Substitutions in a minibinder against a bacterial Pleckstrin homology domain-containing protein

A phenylalanine flanked by a glutamate and an arginine was the most distinctive residue of the site examined here, part of a strand that mixes aromatic and charged side chains. The target was a bacterial Pleckstrin homology domain-containing protein, of which the sequence shown may be a single domain, and the binder was a 94-residue minibinder. All structures and effects on binding were inferred by computation, and none was observed experimentally.

Target sequence: MGFFGKDNRGNENPFFKEFLLDGEEILCSFKGVRDELVFTPSRIIMMNAQGLTGKKKEFRFFQYSKINSYAIQNSGTFDLDSEIKLVIGSVEYEFGLGKGVDVISIGKLMSGLIQ

Starting binder sequence: ERRIRVRPRRGPDGSFADLLAKFLIESEEAVRRLAARLARRGYRLRVRRFLEGPGVLRMVFHVTPAGEEEEEEEWEEDENYIETEYVAPELAAQ

The two are predicted to dock like this:
């Protein structure tokens, strides 16, 4: 879980490019203090800096084909944080999104990719 | 060059180890390219791969100077993972 407060497209950590498949592009990305969240046509990739020294980088790869369901929770006011919930198997994952993030566009993107 | 250490699940069917091996194959080329770049700069790369759920691969990358071996205490003890250590071929040949 992470909090991703701002649009980071084009400024992603270069480690993401190491994991992209041939022809796979970053559709959108978001950055928090220690975290980055990236959407591609086939998966969501999340990176977290770990440990006191930050020498460990943790990557989680969420495949759209394995998502059972998802939900987008809007706070009901346009200046408050939102979140995305993914259900994969019996496990629920949550991503916090800052008020500057267009969660409606993310929801449309995910609806088109989760088939 | 790489060395692979596997801490397989002790489950009755061994399915966890098979799933981790599949995910290792799918990510291997990217990790090998990164490891080669790090090795040229004098760094060793260790990667632990965990299967957190049926569709969630978690990878933890640990980068240390090639002549240093004191980072073992930073690893959390987990029951099931595949660990791969990548070293420079010229250093391994000496």
């Amino acid at each position: 879980m992470g909090f991703f407060g701002k649009d980071n497209r084009g400024n992603e950590n270069p480690f993401f490019k190491e994991f992209l498949l041939d022809g796979e592009e970053i559709l959108c990305s978001f950055k928090g203090v220690r975290d980055e969240l990236v959407f591609t046509p086939s998966r969501i990739i999340m990176m977290n800096a770990q440990g006191l020294t930050g020498k460990k980088k943790e990557f989680r790869f969420f495949q759209y084909s394995k998502i059972n369901s998802y939900a987008i929770q809007n706070s009901g006011t346009f200046d408050l944080d939102s979140e995305i919930k993914l259900v994969i198997g019996s496990v629920e994952y949550e991503f916090g999104l800052g008020k500057g993030v267009d969660v409606i566009s993310i929801g449309k993107l995910m609806s088109g990719l989760i088939q | 060059e790489r060395r692979i250490r596997v801490r397989p699940r002790r489950g009755p069917d061994g399915s966890f180890a098979d799933l981790l091996a599949k995910f290792l194959i799918e990510s291997e080329e990217a990790v090998r390219r990164l490891a080669a770049r790090l090795a040229r700069r004098g760094y060793r790369l260790r990667v632990r791969r965990f299967l957190e759920g049926p569709g969630v691969l978690r990878m933890v990358f640990h980068v240390t100077p090639a002549g240093e071996e004191e980072e073992e205490e930073e690893w959390e003890e987990d029951e099931n993972y595949i660990e791969t250590e990548y070293v420079a071929p010229e250093l391994a040949a000496q």

Each candidate was made from, and compared with, the best design up to that point, called the incumbent. The first incumbent was the starting design, which could not be placed on the target with confidence.

(1) R33E, in the binder's first helix, ranked lower than the incumbent. The substitution reversed a positive charge, but neither design had a reliable placement, so no contact explained the result.

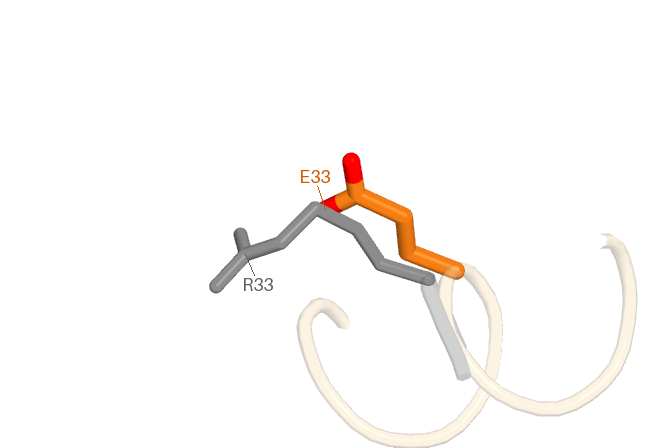
Close-up of R33E, with the old side chain gray and the new one orange; target residues, blue in close-ups, are too distant to be drawn here. The close-ups each come from a single predicted structure, whose polar contacts are dashed; some don't hold up in repeat predictions, and the text doesn't count them.

(2) R33Q, at the same helical position, was predicted to bind more weakly. The binding mode remained undefined. Since an acid and a neutral amide both fared worse, arginine may have been preferable here, although no target partner could be identified.

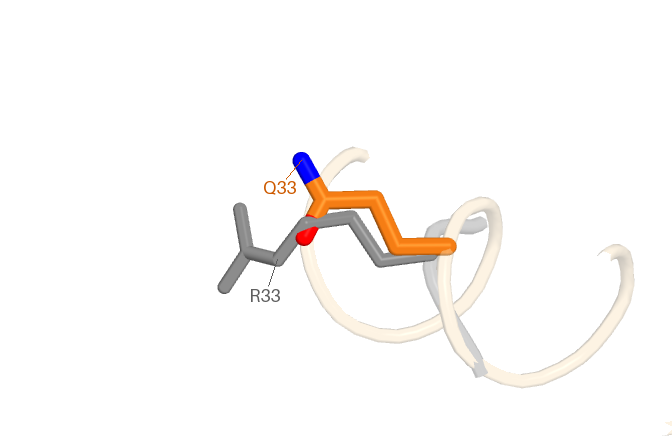
Close-up of R33Q, with no target residue near enough to be drawn.

(3) With I25V in the first helix and F61I and H62L in the third strand, predicted affinity decreased. The candidate shortened one aliphatic side chain and exchanged two rings for branched hydrocarbons. It had no dependable pose, and the three effects could not be separated.

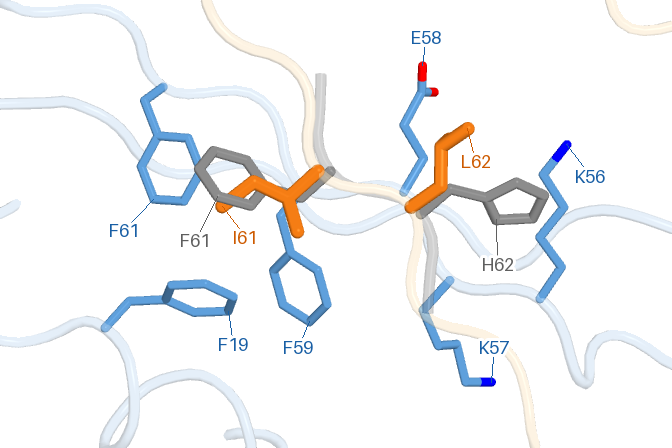
Binder substitutions F61I and H62L, with target F19, K56, K57, E58, F59 and F61.

(4) R10E in the first strand, combined with L57R and F61I in the third, ranked about level with the incumbent, which was retained. Reversing one charge, adding another and removing an aromatic ring left the interface unresolved. The substitutions may have been individually neutral or may have offset one another.

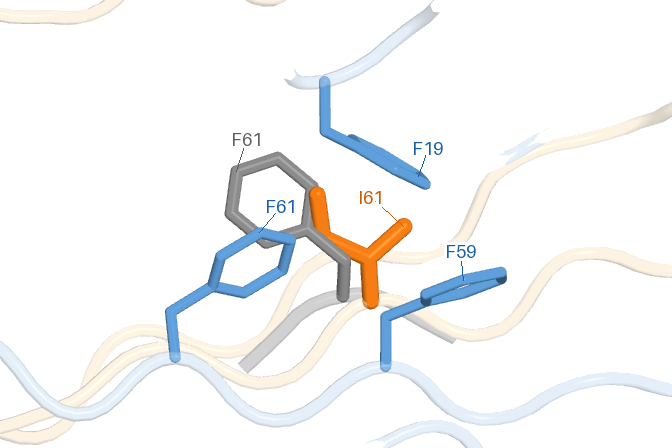
Binder substitution F61I, with target F19, F59 and F61.

(5) The candidate carrying K22L and A30E in the first helix and F61L in the third strand ranked lower. Its helix became more negative and its strand lost a ring, but its position on the target was too uncertain to support an explanation.

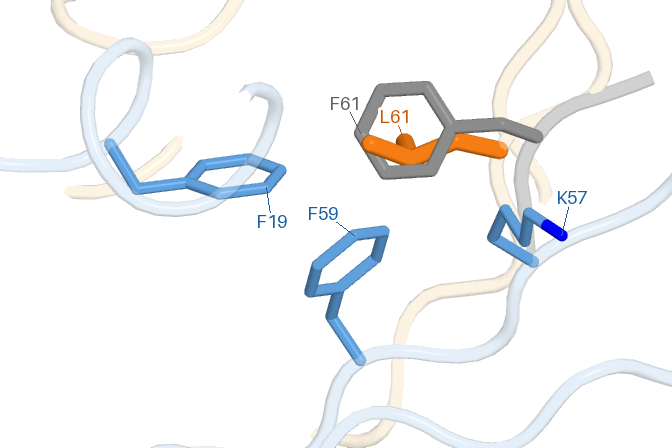
Binder substitution F61L, with target F19, K57 and F59.

(6) A30P in the first helix, with L57F and H62D in the third strand, increased predicted affinity, and all three were carried forward. Where there had been no reliable pose, a defined interface appeared. Binder P30 rested against target E18 and F19, binder F57 formed a backbone hydrogen bond with target F61, and binder D62 lay against target K56. Binder M59 and F61 also bonded to the backbone of target F59 and K57, respectively, so the third strand paired with the target strand as in an antiparallel sheet. Proline's compact ring plausibly suited the aromatic surface, phenylalanine favors strands, and aspartate complements lysine, but no single substitution could be credited.

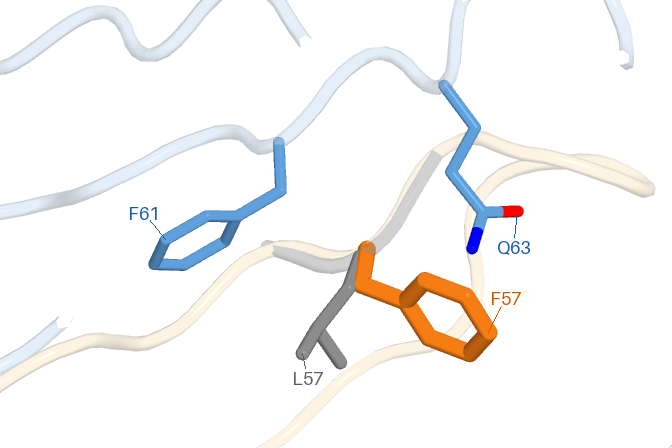
Binder substitution L57F, with target F61 and Q63.

(7) E52K in a loop, together with R58D and F61W in the third strand, was predicted to bind more weakly than the new incumbent. Beforehand, binder E52 had formed a salt bridge with target R60, and binder R58 another with target E58, despite lying near the like charge of R60. Binder F61 had nestled among target F15, F19 and F59. The candidate could not be placed reliably. Aspartate may have repelled target E58, or tryptophan may have crowded the phenylalanines, but neither effect was isolated.

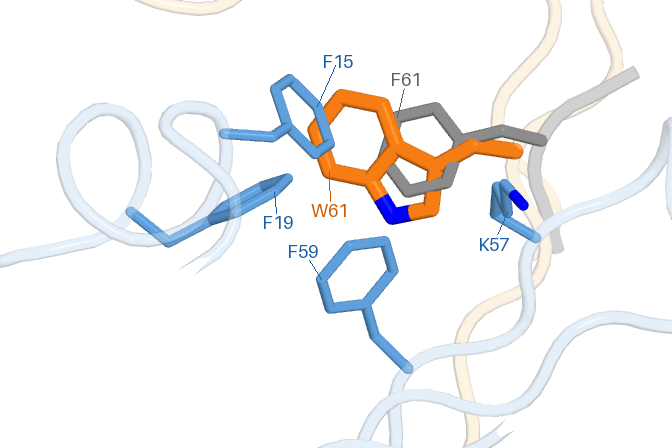
Binder substitution F61W, overlaid on the earlier pose, with target F15, F19, K57 and F59.

(8) V56L alone, in the third strand, ranked lower. Binder V56 had fitted against a hydrophobic patch formed by target F62, I88 and Y93, whereas the leucine candidate had no settled pose. Both side chains are nonpolar, which suggested that shape mattered: valine is shorter, and its branch next to the backbone favors an extended strand.

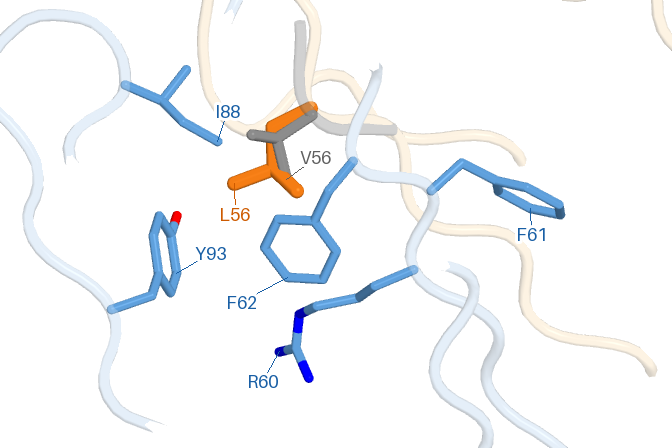
Binder substitution V56L, with target R60, F61, F62, I88 and Y93.

(9) Predicted affinity decreased with P30W in the first helix and the loop substitutions P54D and E73Y. In the incumbent, binder P30 had contacted target E18 and F19, binder P54 had only grazed target K66 and G89, and binder E73 had formed a salt bridge with target K56. The new placement was uncertain. A bulky indole in place of proline and the removal of the acidic partner for K56 were both possible causes.

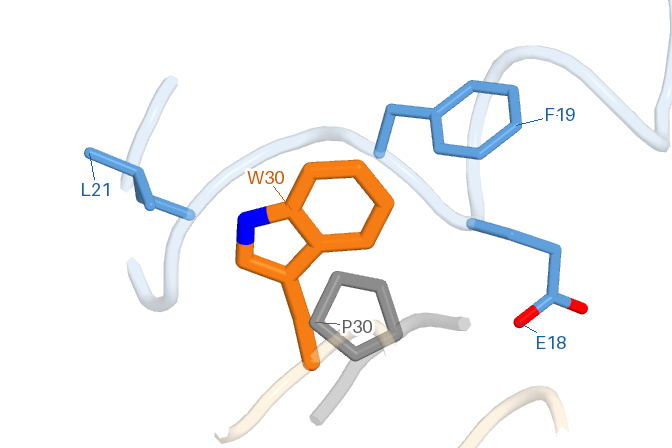
Binder substitution P30W, with target E18, F19 and L21.

(10) F23Y in the first helix, F61Y in the third strand and E73L in a loop together ranked lower. Binder F23 had leaned on target F61, while binder F61 had met target F15, F19 and F59. Each tyrosine added a hydroxyl that could be costly to bury among nonpolar rings, and leucine could not pair with the charge of target K56. These explanations stayed tentative because the candidate lacked a trustworthy pose.

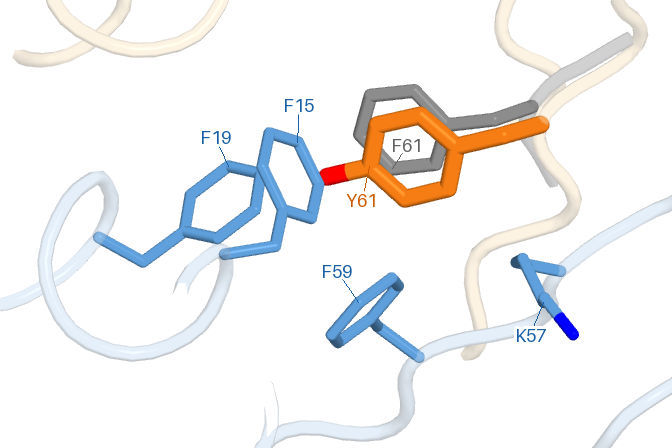
Binder substitution F61Y, overlaid on the earlier pose, with target F15, F19, K57 and F59.

(11) The combination of E52L in a loop with M59P and F61M in the third strand was predicted to bind far more weakly. No defined binding mode survived. Binder M59 had touched target F19 and F61 and hydrogen-bonded to the backbone of target F59. Proline lacks an amide hydrogen and distorts strands, so it probably disrupted the pairing. However, the salt bridge from binder E52 and the ring of binder F61 were removed at the same time.

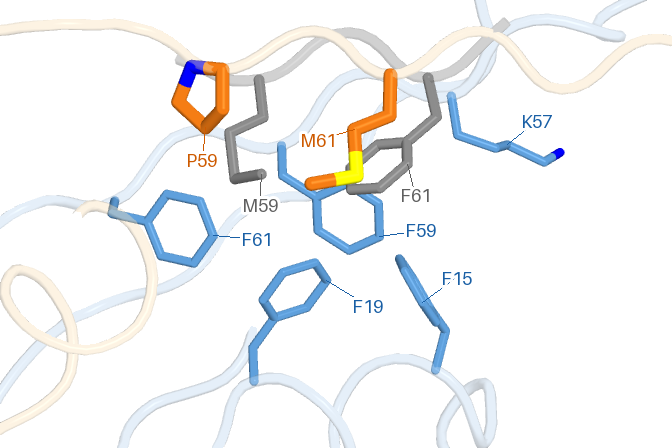
Binder substitutions F61M and M59P, overlaid on the earlier pose, with target F15, F19, K57, F59 and F61.

(12) F23V in the first helix and E73I in a loop decreased predicted affinity. The pose again became unreliable. Valine may have been too short to reach target F61 as the phenylalanine had, and isoleucine could not form a salt bridge with target K56. Candidates 9 and 10 had also replaced binder E73 and ranked lower, which was consistent with a useful charge pair, although other substitutions were present each time.

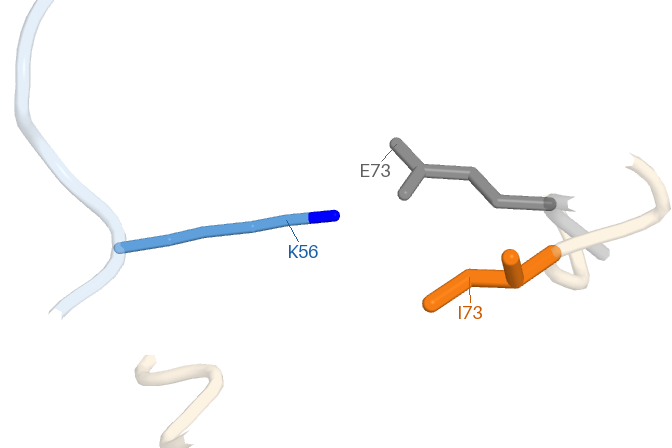
Binder substitution E73I, with target K56.

(13) With E52F and P54V in the loop before the third strand and F57Y within that strand, the candidate ranked far lower. The original residues had supplied, respectively, a salt bridge to target R60, marginal contact with target K66 and G89, and a backbone bond to target F61. A more hydrophobic loop without its proline may have changed shape, but no reliable pose emerged, and the old contacts did not explain the size of the drop.

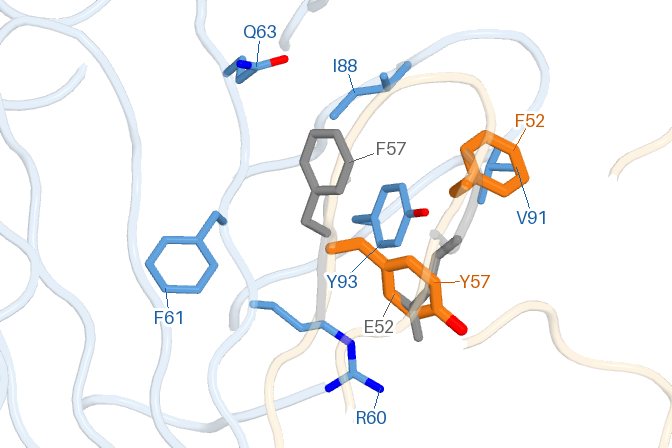
Binder substitutions F57Y and E52F, overlaid on the earlier pose, with target R60, F61, Q63, I88, V91 and Y93.

(14) R49V in the second strand, with F57E and F61I in the third, was predicted to bind more weakly. Binder R49 had made no consistent target contact, whereas binder F57 and F61 had both taken part in the strand pairing. The candidate's position could not be established. Glutamate, being charged and a poorer strand former, may have been ill suited beside target F61, though its effect was not isolated.

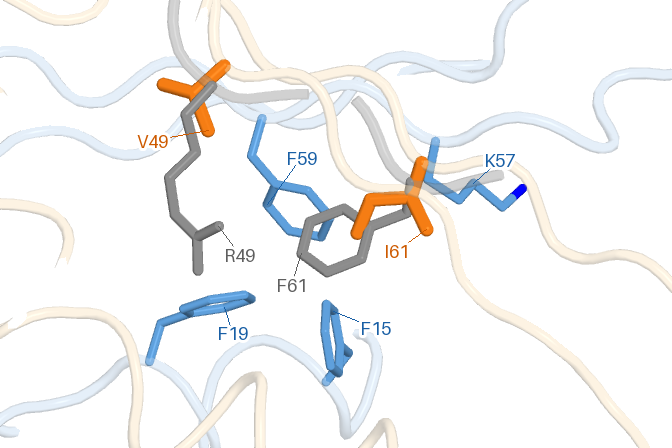
Binder substitutions F61I and R49V, overlaid on the earlier pose, with target F15, F19, K57 and F59.

(15) L34Y in the first helix and G53N in a loop ranked higher, and this candidate became the incumbent. Binder Y34 kept the contact that leucine had made with target F15, now between two aromatic side chains. Binder N53 formed a hydrogen bond to target Y93, where glycine had had no lasting partner. Binder E52 also gained a hydrogen bond to Y93, and binder V56 and F57 settled against target R60 and F61, respectively. Either the aromatic pairing or the better anchored loop could have produced the gain.

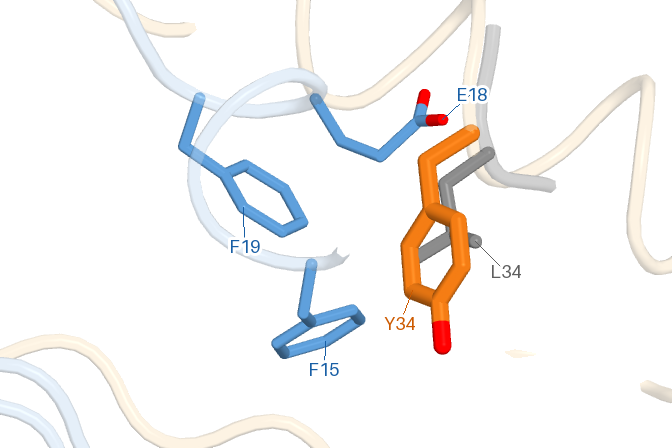
Binder substitution L34Y, with target F15, E18 and F19.

(16) P8R, in the first strand, left predicted affinity essentially unchanged, and the incumbent stayed. Neither proline nor arginine contacted the target consistently, which probably explained why so large a chemical change had so little effect.

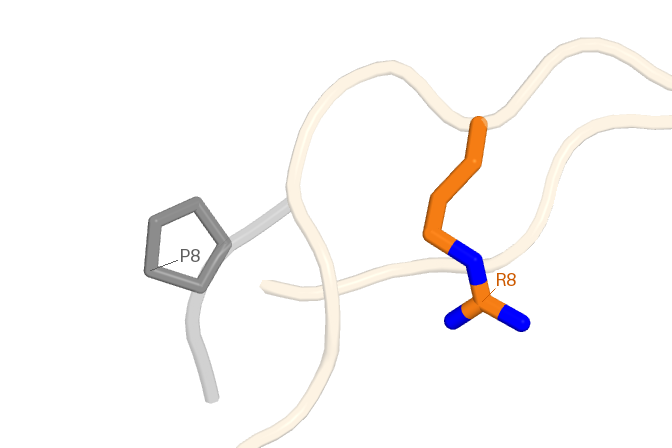
Close-up of P8R, with no target residue near enough to be drawn.

(17) P8R combined with F61I and V63A in the third strand was predicted to bind more tightly, and all three were kept. Binder R8 still had no regular partner, and binder A63, like the valine, only brushed target K55. Binder I61 preserved the phenylalanine's contacts with target F19 and F59 and its backbone bond to target K57. New packing appeared between binder M59 and target F59 and between binder V60 and target K56. Since P8R alone had been neutral, the smaller strand side chains may have allowed closer seating. F61I had brought no gain in other combinations (candidates 3, 4 and 14) and could not be credited alone.

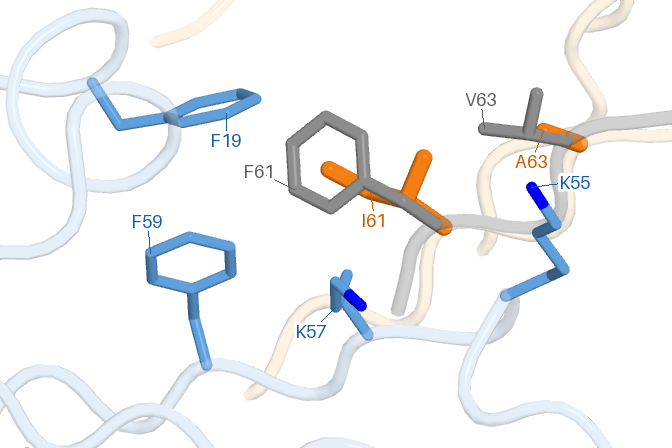
Binder substitutions F61I and V63A, with target F19, K55, K57 and F59.

(18) The single loop substitution E52K increased predicted affinity and was carried forward. The glutamate had lain against target R60 in a salt bridge and had hydrogen-bonded to target Y93, whereas the lysine made no persistent contact. Packing was also lost between binder R37 and target E18 and between binder V56 and target R60. In exchange, binder N53 came to rest on target I88 and hydrogen-bonded to its backbone. Releasing the loop from R60 may have let the asparagine seat better. The result also suggested that R58D or F61W had been the liability in candidate 7, although the incumbent had changed since then.

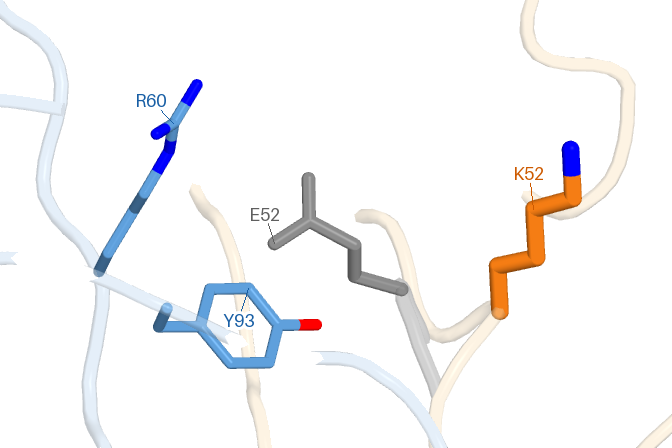
Binder substitution E52K, with target R60 and Y93.

(19) V31I, in the first helix, ranked lower. Both side chains contacted target F19, and binder I61 even gained a contact with target F15, so the contacts did not explain the decrease. The extra carbon may have strained an already close fit.

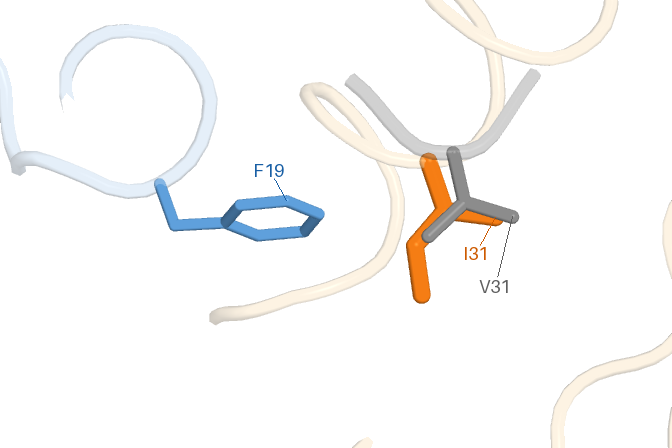
Binder substitution V31I, with target F19.

Candidate 18 was the best design overall. It carried P8R, A30P, L34Y, E52K, G53N, L57F, F61I, H62D and V63A, ranked far higher than the starting design, and had a confidently predicted interface.

Final binder sequence: ERRIRVRRRRGPDGSFADLLAKFLIESEEPVRRYAARLARRGYRLRVRRFLKNPGVFRMVIDATPAGEEEEEEEWEEDENYIETEYVAPELAAQ

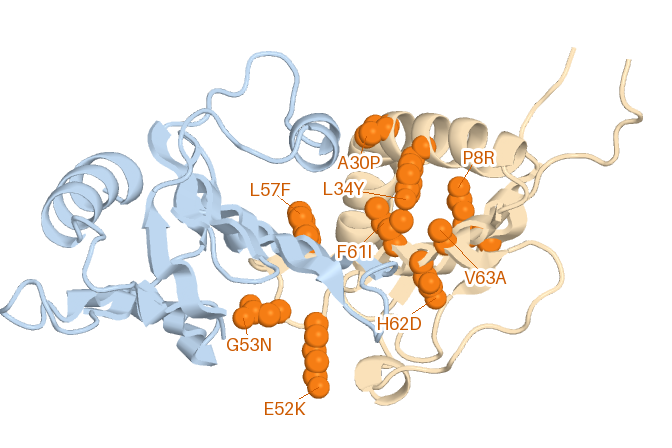
The whole final complex, with the target pale blue, the binder pale orange and the side chains that differ from the start as orange spheres.

The predictions favored a binder that paired a strand with the target, through backbone bonds from binder G55, F57, M59 and I61 to target Q63, F61, F59 and K57, respectively. The favored strand offered valine at binder position 56 to target F62, I88 and Y93, phenylalanine at 57 to target F61, and nonpolar side chains at 59 and 61 to target F19 and F59. The binder's helix covered the same aromatic surface, with F23 on target F61, compact P30 and V31 on target F19, and Y34 on target F15.

Around this core, the favored design had arginines at binder positions 37 and 58 for target E18 and E58, placed binder V60, D62 and W75 against target K56, and used asparagine at 53 to hydrogen-bond to target I88 and Y93. A salt bridge to target R60 was dispensable. Single substitutions argued against enlarging binder V31 or V56 and against glutamate or glutamine at 33. Combined substitutions argued, less directly, against proline in the pairing strand, acids at binder positions 57 and 58, tryptophan at 30, larger rings at 61, and replacing binder F23 or E73.